# A nanobody interface with an HPt domain-containing protein

## The starting interface

The starting design was a 120-residue nanobody, modelled against a mostly helical surface of an HPt domain-containing protein from Mongoliitalea.

Target sequence: MPINLNIIDVLAEGDIEFKNELVTALYNSLNEFKERYILGAREHDMAAIQEIRHKVKPSLSLFEMHELTRIVYEGKAILEENGFSPEFRDHLILFRQQVDQAIAYIKPLVEA

Starting nanobody: QVQLQESGGGLVQPGGSLRLSCAASGLISNKRFRSWYRQAPGKERELVATTGRSGVGTQYADSVKGRFTISRDNAKNTVSLQMNSLKPEDTAVYYCNLFDLIGGKIPEYWGQGTQVTVSS

Computed backbone of the complex, before any changes:
């Protein structure tokens, strides 16, 4: 599963309003992450990718988003070693698939 | 302004215990998470433990589950990390964090850290 939703319930401690705020904020953060990461890749903007990676990393950690985290760190290594290469383009396919799965996974909770 | 001060680090043998404490000044909101992170040399800072607003909800990194216990005392505005069965791989600078993980618009506060060294 792309996001450990049980952690949201544990941290909200029964506060439904706070839970809804957390869910909405995570959803918005994942959409921002996707948008800025892909734009940075299109523009070959290494600093923009680094910035959005840094911004999102605490959320990836807290919500146990292990597969997206793995893919993000693999992309970091590829970019640092080979730049905007065919390998990085292959990474972007996997990144888009994984971030979209996470967004789709949480979206029903935002709309509920 | 919120200021965070960690304490309780030190040198300990494998299998030993330490208790870290973090005092926060200036912040009253009990809706924020209290977290411990750690950073070993050459590694990324990683989440160790988090507790919700009352201290009842807790979450731990897999590498420390069963060995570490986070607790908070809202009356004293402190968060603590009890670390048992310490291993060399627990060696790191430990940071407490007052952090809203959503959106980054609420201020994120870090302490200066306390060193924990587990060495035989």
């Amino acid at each position: 599963m792309p996001i450990n939703l049980n952690i949201i319930d544990v941290l909200a401690e029964g506060d439904i309003e706070f839970k809804n705020e957390l869910v909405t904020a995570l959803y918005n953060s994942l959409n921002e992450f996707k948008e800025r990461y892909i734009l940075g890749a299109r523009e070959h903007d290494m600093a923009a990718i680094q910035e959005i990676r840094h911004k999102v990393k605490p959320s990836l950690s807290l919500f146990e988003m292990h597969e997206l985290t793995r893919i993000v760190y693999e992309g970091k290594a590829i970019l640092e070693e080979n730049g905007f290469s065919p390998e990085f383009r292959d990474h972007l396919i996997l990144f888009r698939q994984q971030v979209d799965q996470a967004i789709a996974y949480i979206k029903p909770l935002v709309e509920a | 302004q919120v200021q965070l001060q960690e304490s309780g680090g030190g040198l300990v043998q494998p299998g030993g215990s330490l208790r870290l404490s973090c005092a926060a000044s200036g912040l009253i909101s009990n809706k924020r998470f209290r977290s411990w992170y750690r950073q070993a040399p050459g590694k990324e800072r990683e989440l160790v433990a988090t507790t919700g607003r009352s201290g009842v909800g807790t979450q731990y990194a897999d590498s420390v589950k069963g060995r570490f216990t986070i607790s908070r005392d809202n009356a004293k505005n402190t968060v603590s990390l009890q670390m048992n069965s310490l291993k060399p791989e627990d060696t790191a600078v430990y940071y407490c964090n007052l952090f809203d993980l959503i959106g980054g618009k609420i201020p994120e506060y870090w302490g200066q850290g306390t060193q924990v060294t587990v060495s035989s």

All structures and binding outcomes described here were computational estimates, and none was measured. Numbering runs sequentially along each chain rather than by an antibody scheme, and residues belong to the nanobody unless attributed to the target.

All three binding loops took part. In CDR1, Phe33 lay against a hydrophobic patch formed by target Leu11, Phe18, Leu22 and Leu62. In CDR2, the backbone of Ser54, Val56 and Gly57 hydrogen-bonded to Glu13, in a target loop. In CDR3, Phe99 and Ile102 rested on target Pro58 and Leu22, respectively. The framework added salt bridges through Glu44 and packing through Leu47.

## CDR2 and the target's Glu13 loop

The first candidate, Gly52Arg in CDR2, gave a predicted loss against the starting design, which remained the baseline. The glycine had only grazed target Leu11 and Glu13. With arginine the complex could not be modelled reliably, possibly because a long side chain had no room there.

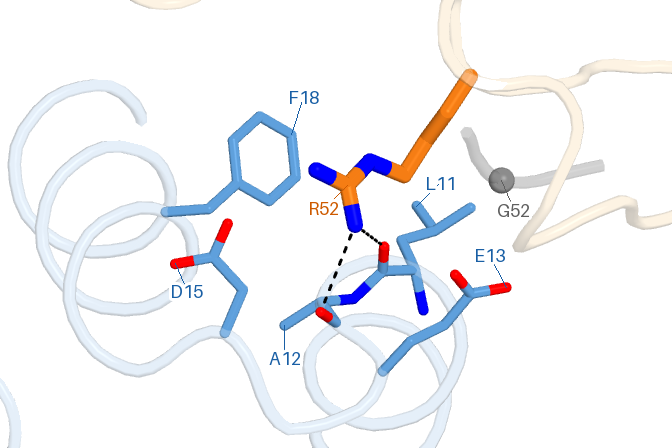
Gly52Arg, with the old residue in gray, the new one in orange, and target Leu11, Glu13 and Phe18 among those in blue. In every panel, a dashed line is a polar contact in that particular model; the text goes by what most predictions agree on, which may be fewer bonds.

Next door, Arg53Ile produced a predicted gain and became the baseline. Arginine had formed a salt bridge with target Asp15, whereas isoleucine lay against target Glu13 and Phe18. The backbones of both Ile53 and Gly55 now hydrogen-bonded to that glutamate. Nonpolar packing and a better-seated loop apparently outweighed the lost charge pair.

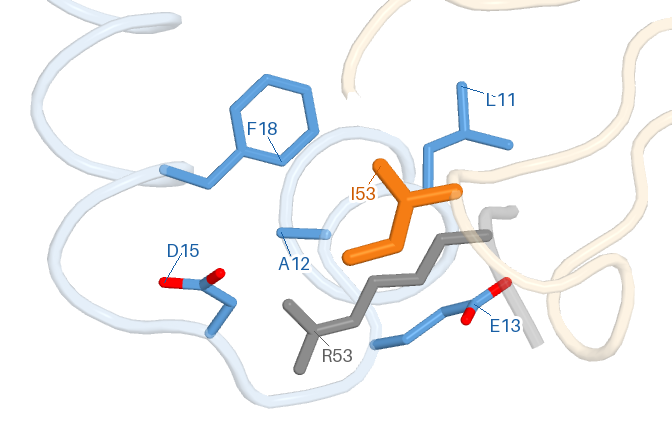
Arg53Ile beside target Glu13, Asp15 and Phe18.

Gly55Glu, in the same loop, brought a predicted loss and was dropped. Position 55 gave up its backbone hydrogen bond to target Glu13 and found no lasting contact, while Val56 lost its own bond. The new carboxylate may have repelled the target's, or the turn may have needed glycine's flexibility.

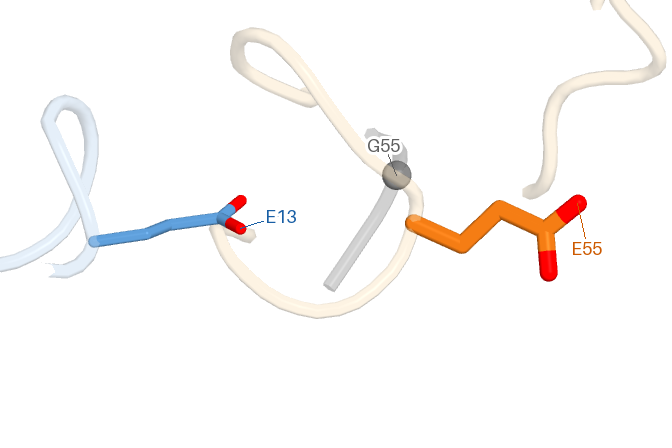
Gly55Glu and target Glu13.

With Gly52Phe, the predicted loss was large. Where glycine had lightly brushed target Leu11 and Glu13, the aromatic variant yielded no dependable placement of the nanobody, again suggesting crowding.

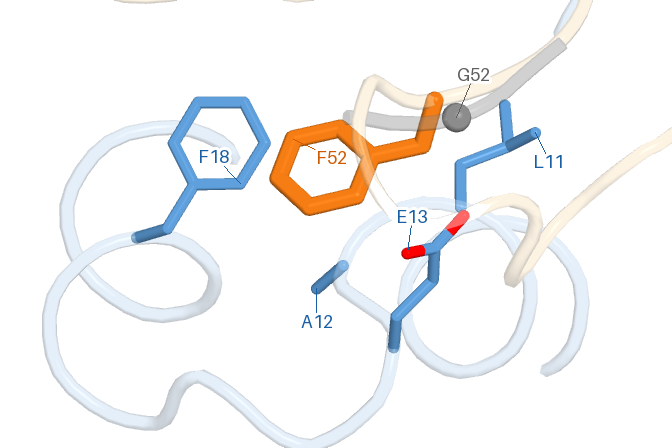
Gly52Phe laid onto the baseline's pose, near target Leu11, Ala12, Glu13 and Phe18.

Gly52His also led to a large predicted loss, and its binding mode was uncertain. Charged, nonpolar and polar replacements had all fared poorly at this lightly contacting position, so bulk or backbone geometry seemed a likelier cause than polarity. Gly52 was retained.

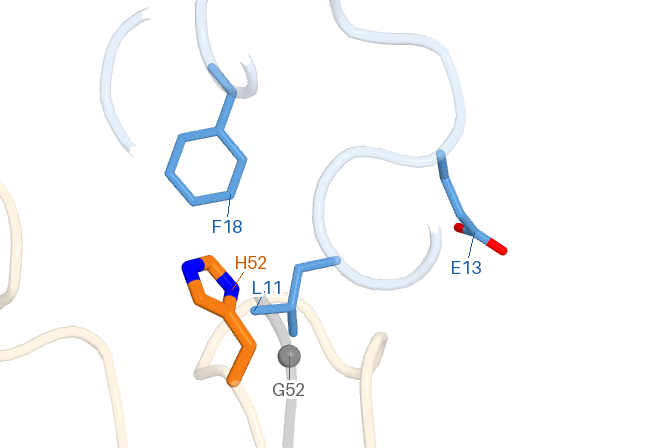
Gly52His with target Leu11, Glu13 and Phe18.

## CDR2 together with CDR3

A candidate combining Val56Arg and Gly57His in CDR2 with Ile102Met in CDR3 showed a predicted loss. In the baseline, the two CDR2 residues bonded to target Glu13 through their backbone, and Ile102 touched target Phe18, Glu21 and Leu22. The variant could not be positioned with confidence, so its contacts offered no explanation.

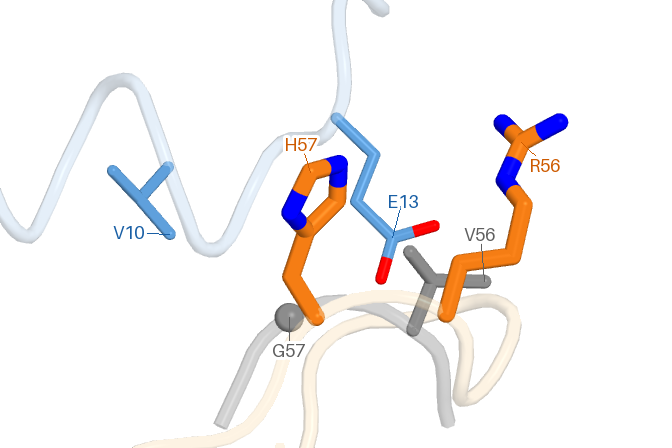
Val56Arg and Gly57His near target Val10 and Glu13.

Val56Pro and Gly57Leu, made together with Gly104Met in CDR3, resulted in a large predicted loss. Gly104 had made no stable contact, and no trustworthy complex emerged for the variant. Proline lacks an amide hydrogen and could have broken the bond from position 56 to target Glu13, although its effect was not isolated.

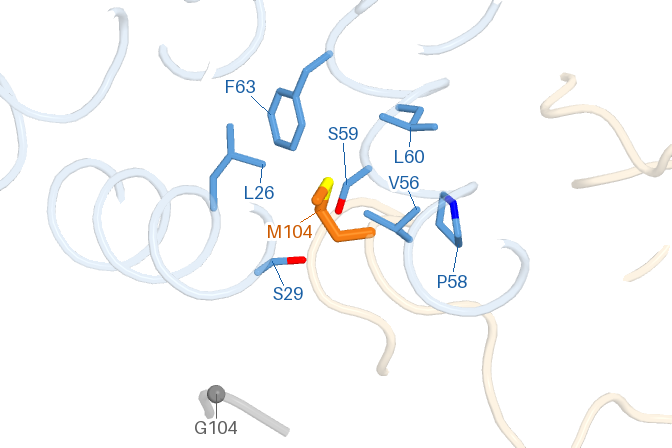
Gly104Met laid onto the baseline's pose, near target Leu26, Ser29, Ser59 and Phe63.

For Gly55His in CDR2 with Phe99Trp and Ile106Leu in CDR3, a large loss was likewise predicted. Gly55 had bonded to target Glu13, Phe99 had covered target Pro58, Ser59 and Leu62, and Ile106 had no regular partner. The new arrangement was unresolved, leaving both the replaced glycine and the enlarged ring as plausible causes. The baseline still carried Arg53Ile alone.

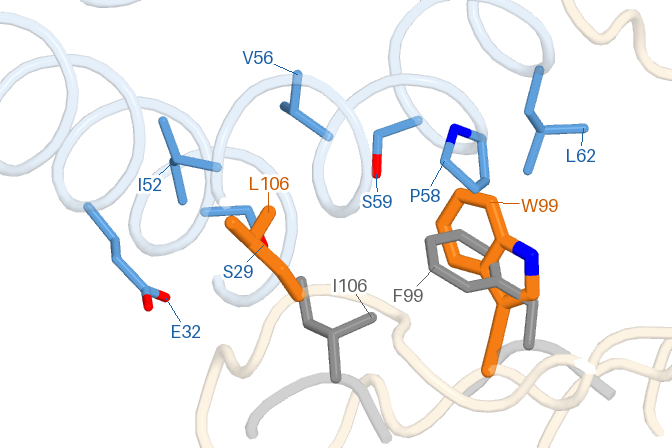
Phe99Trp and Ile106Leu with target Ser29, Pro58, Ser59 and Leu62.

## The hydrophobic face of the helices

Leu101Val, in CDR3, delivered a large predicted gain and was carried forward. Leucine had contacted target Leu22, Ala25, Leu26 and Phe63; valine kept the first two and exchanged the others for target Phe18 and Glu21. Elsewhere, Arg32 replaced Lys31 against target Phe18, Tyr37 reached target Ser61, Phe99 reached target Leu22, and Ile102 left target Glu21. The shorter, branched side chain may have let the nanobody settle more favorably on the helices.

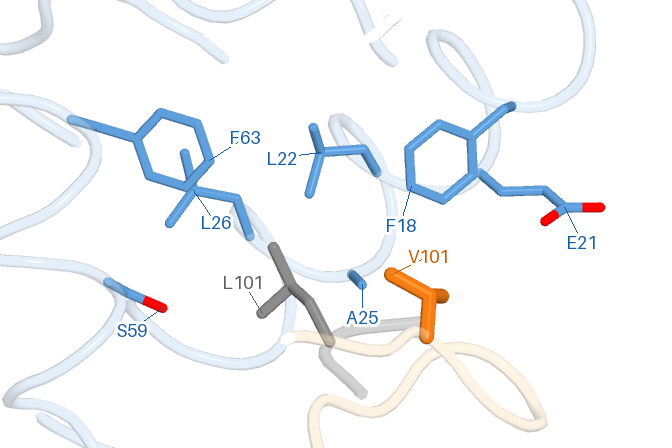
Leu101Val among target Phe18, Glu21, Leu22, Ala25, Leu26 and Phe63.

Phe33Tyr, in CDR1, caused a large predicted loss and was not kept. The ring still met target Leu11, Phe18 and Leu22 but no longer target Leu62. Tyr37 and Phe99 also parted from target Ser61 and Phe63, respectively. Tyrosine adds only a hydroxyl, which was probably costly to accommodate among nonpolar side chains.

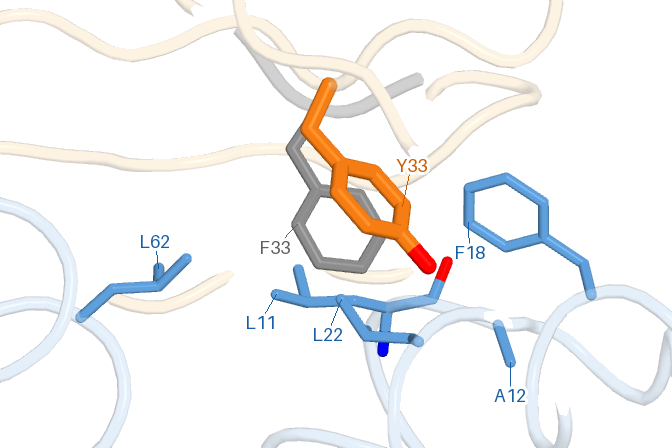
Phe33Tyr with target Leu11, Phe18, Leu22 and Leu62.

The combination of Phe33Trp, Gly57Ser and the CDR3 change Pro107Glu registered a predicted loss, leaving the baseline in place. Tryptophan kept the partners of phenylalanine, serine kept the backbone bond while adding packing against target Val10 and Glu13, and position 107 remained unengaged. CDR3 picked up contacts with target Leu26 and Pro58, but Tyr37 and Leu47 left target Ser61, and Thr50 left target Leu11. These mixed shifts did not identify a cause.

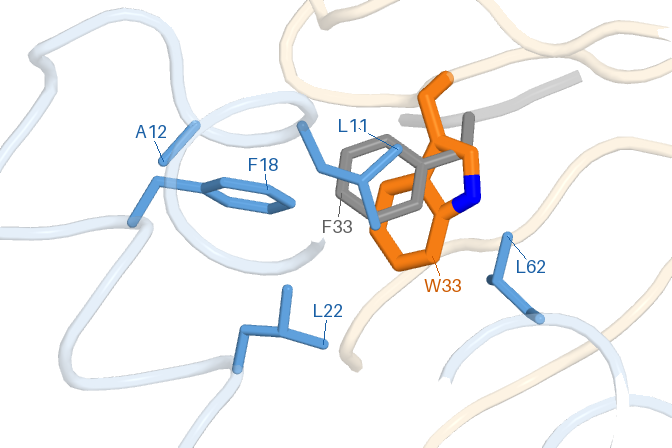
Phe33Trp beside target Leu11, Ala12, Phe18, Leu22 and Leu62.

## The hydrophobic patch and its flanks

Ser54Arg in CDR2, with Ile106Leu and Glu108Tyr in CDR3, gave a large predicted gain, and all three entered the baseline. Like serine, Arg54 bonded through its backbone to target Glu13, but it also lay along that residue and hydrogen-bonded to its main chain. Gly52 gained a backbone bond to the same glutamate, and Val56 packed against it.

Leu106 kept isoleucine's contact with target Ala25 and extended to target Leu26. Glu108 had hydrogen-bonded to target His54 and touched target Lys55; tyrosine bonded to the backbone of both and rested on target Lys55 and Pro58. Arg32, Tyr37 and Glu44 gave up some packing. A closer fit on both flanks was a plausible explanation, but no single change could be credited.

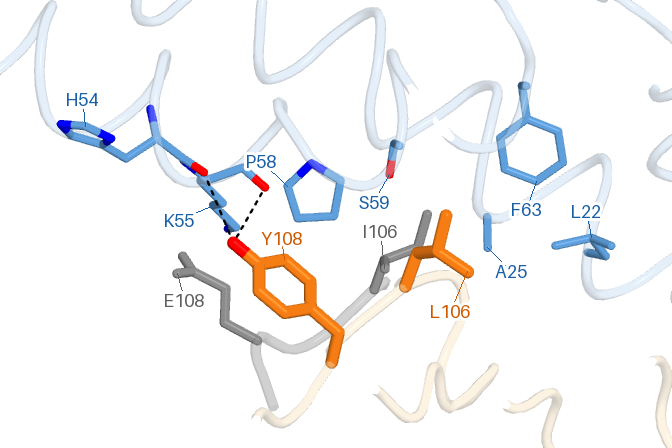
Ile106Leu and Glu108Tyr with target Ala25, His54, Lys55 and Pro58.

When Phe33Trp, Val56Ile and Gly57Ser were introduced together, a large predicted loss followed, and none was retained. Of the hydrophobic patch, tryptophan touched only target Leu11. Positions 56 and 57 kept their backbone bonds to target Glu13, but Ile53 lost its own, Phe99 left target Pro58, and Tyr108 lost its bond to target His54. New contacts, including a salt bridge from Glu44 to target Lys76, did not appear to compensate. Both tryptophan candidates hinted that the ring was too large, although both also carried Gly57Ser.

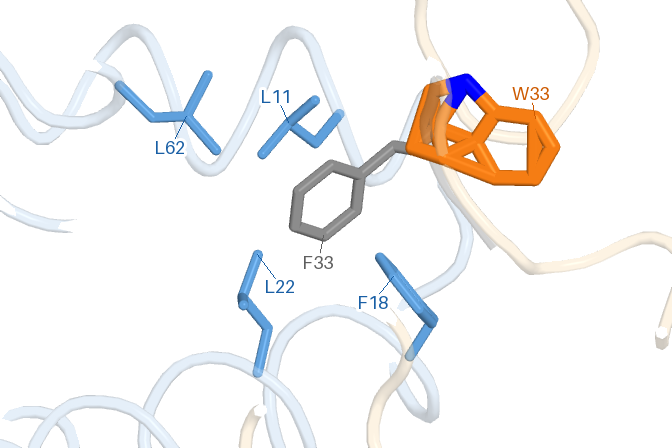
Phe33Trp near target Leu11, Phe18, Leu22 and Leu62.

## Side chains along CDR2

Val56Ile alone left predicted binding essentially unchanged, and valine stayed. Isoleucine preserved both the backbone bond and the packing with target Glu13. Shifts elsewhere, such as a new salt bridge from Lys31 to target Glu17, brought no evident net benefit. This change by itself was therefore unlikely to explain the preceding loss.

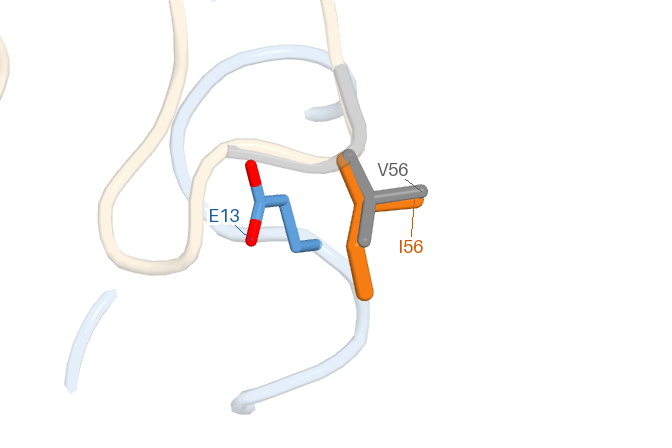
Val56Ile and target Glu13.

Val56Arg produced neither a clear predicted gain nor a loss, and was not adopted. Arginine kept the backbone bond to target Glu13, lost the packing and formed no salt bridge. The main chain seemed to matter more here than the side chain.

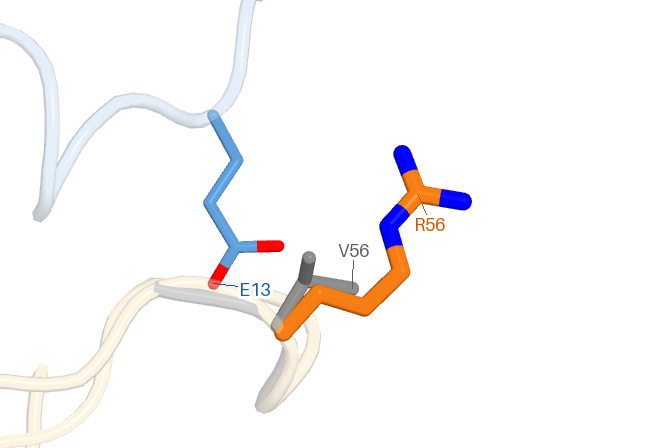
Val56Arg beside target Glu13.

Gly57Arg was also predicted to be about neutral, so the baseline stood. The backbone bond to target Glu13 survived, and arginine added packing against that residue and target Val10. Tyr37 and Glu44 gained contacts while Val56 lost its packing. Position 57 evidently had room for a side chain, but additional contacts did not ensure a predicted gain.

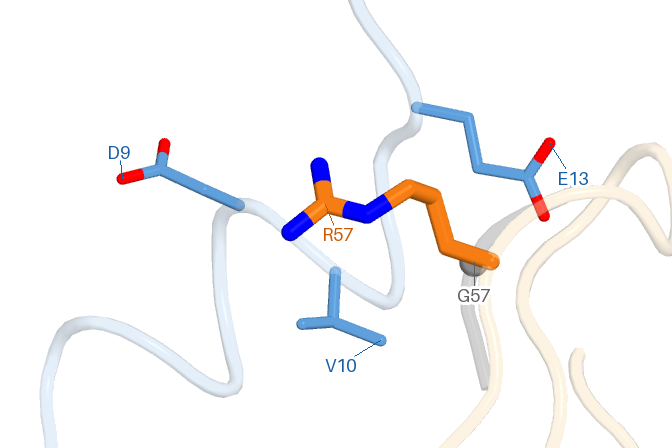
Gly57Arg with target Asp9, Val10 and Glu13.

## The interface as a whole

The best design carried Arg53Ile, Ser54Arg, Leu101Val, Ile106Leu and Glu108Tyr. It showed a large predicted gain over the start, with a confidently modelled interface.

Final nanobody: QVQLQESGGGLVQPGGSLRLSCAASGLISNKRFRSWYRQAPGKERELVATTGIRGVGTQYADSVKGRFTISRDNAKNTVSLQMNSLKPEDTAVYYCNLFDVIGGKLPYYWGQGTQVTVSS

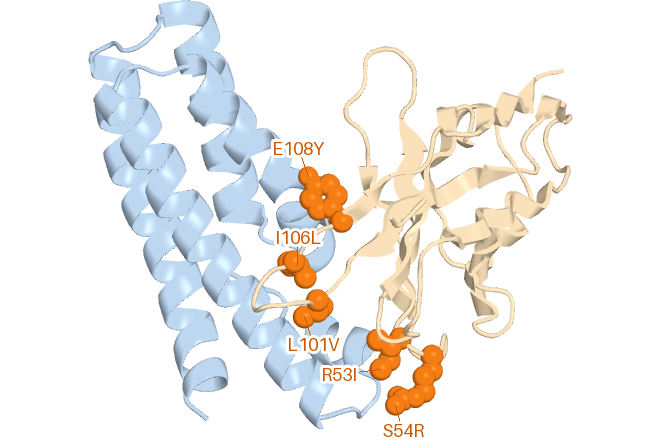
The whole final complex, with the target in pale blue, the nanobody in pale orange and the side chains that differ from the start as orange spheres.

The predictions favored a binder that wrapped target Glu13 in backbone hydrogen bonds from positions 52 to 57, with glycine at 52 and 55 and a nonpolar isoleucine at 53. On the helices, they favored phenylalanine at 33 and a compact valine at 101, alongside the retained Phe99 on target Pro58 and Leu62. Arg54, Leu106 and Tyr108 were favored as a set, supplying a long polar side chain at target Glu13, an aliphatic one at target Ala25 and Leu26, and a hydrogen-bonding aromatic at target His54, Lys55 and Pro58.

Positions 56 and 57 tolerated the single changes tried, all of which preserved their backbone bonds. The predictions argued against bulky residues at 52, glutamate at 55 and tyrosine at 33. Tryptophan at 33 or 99 and proline at 56 also appeared unfavorable, though each was tested only alongside other changes.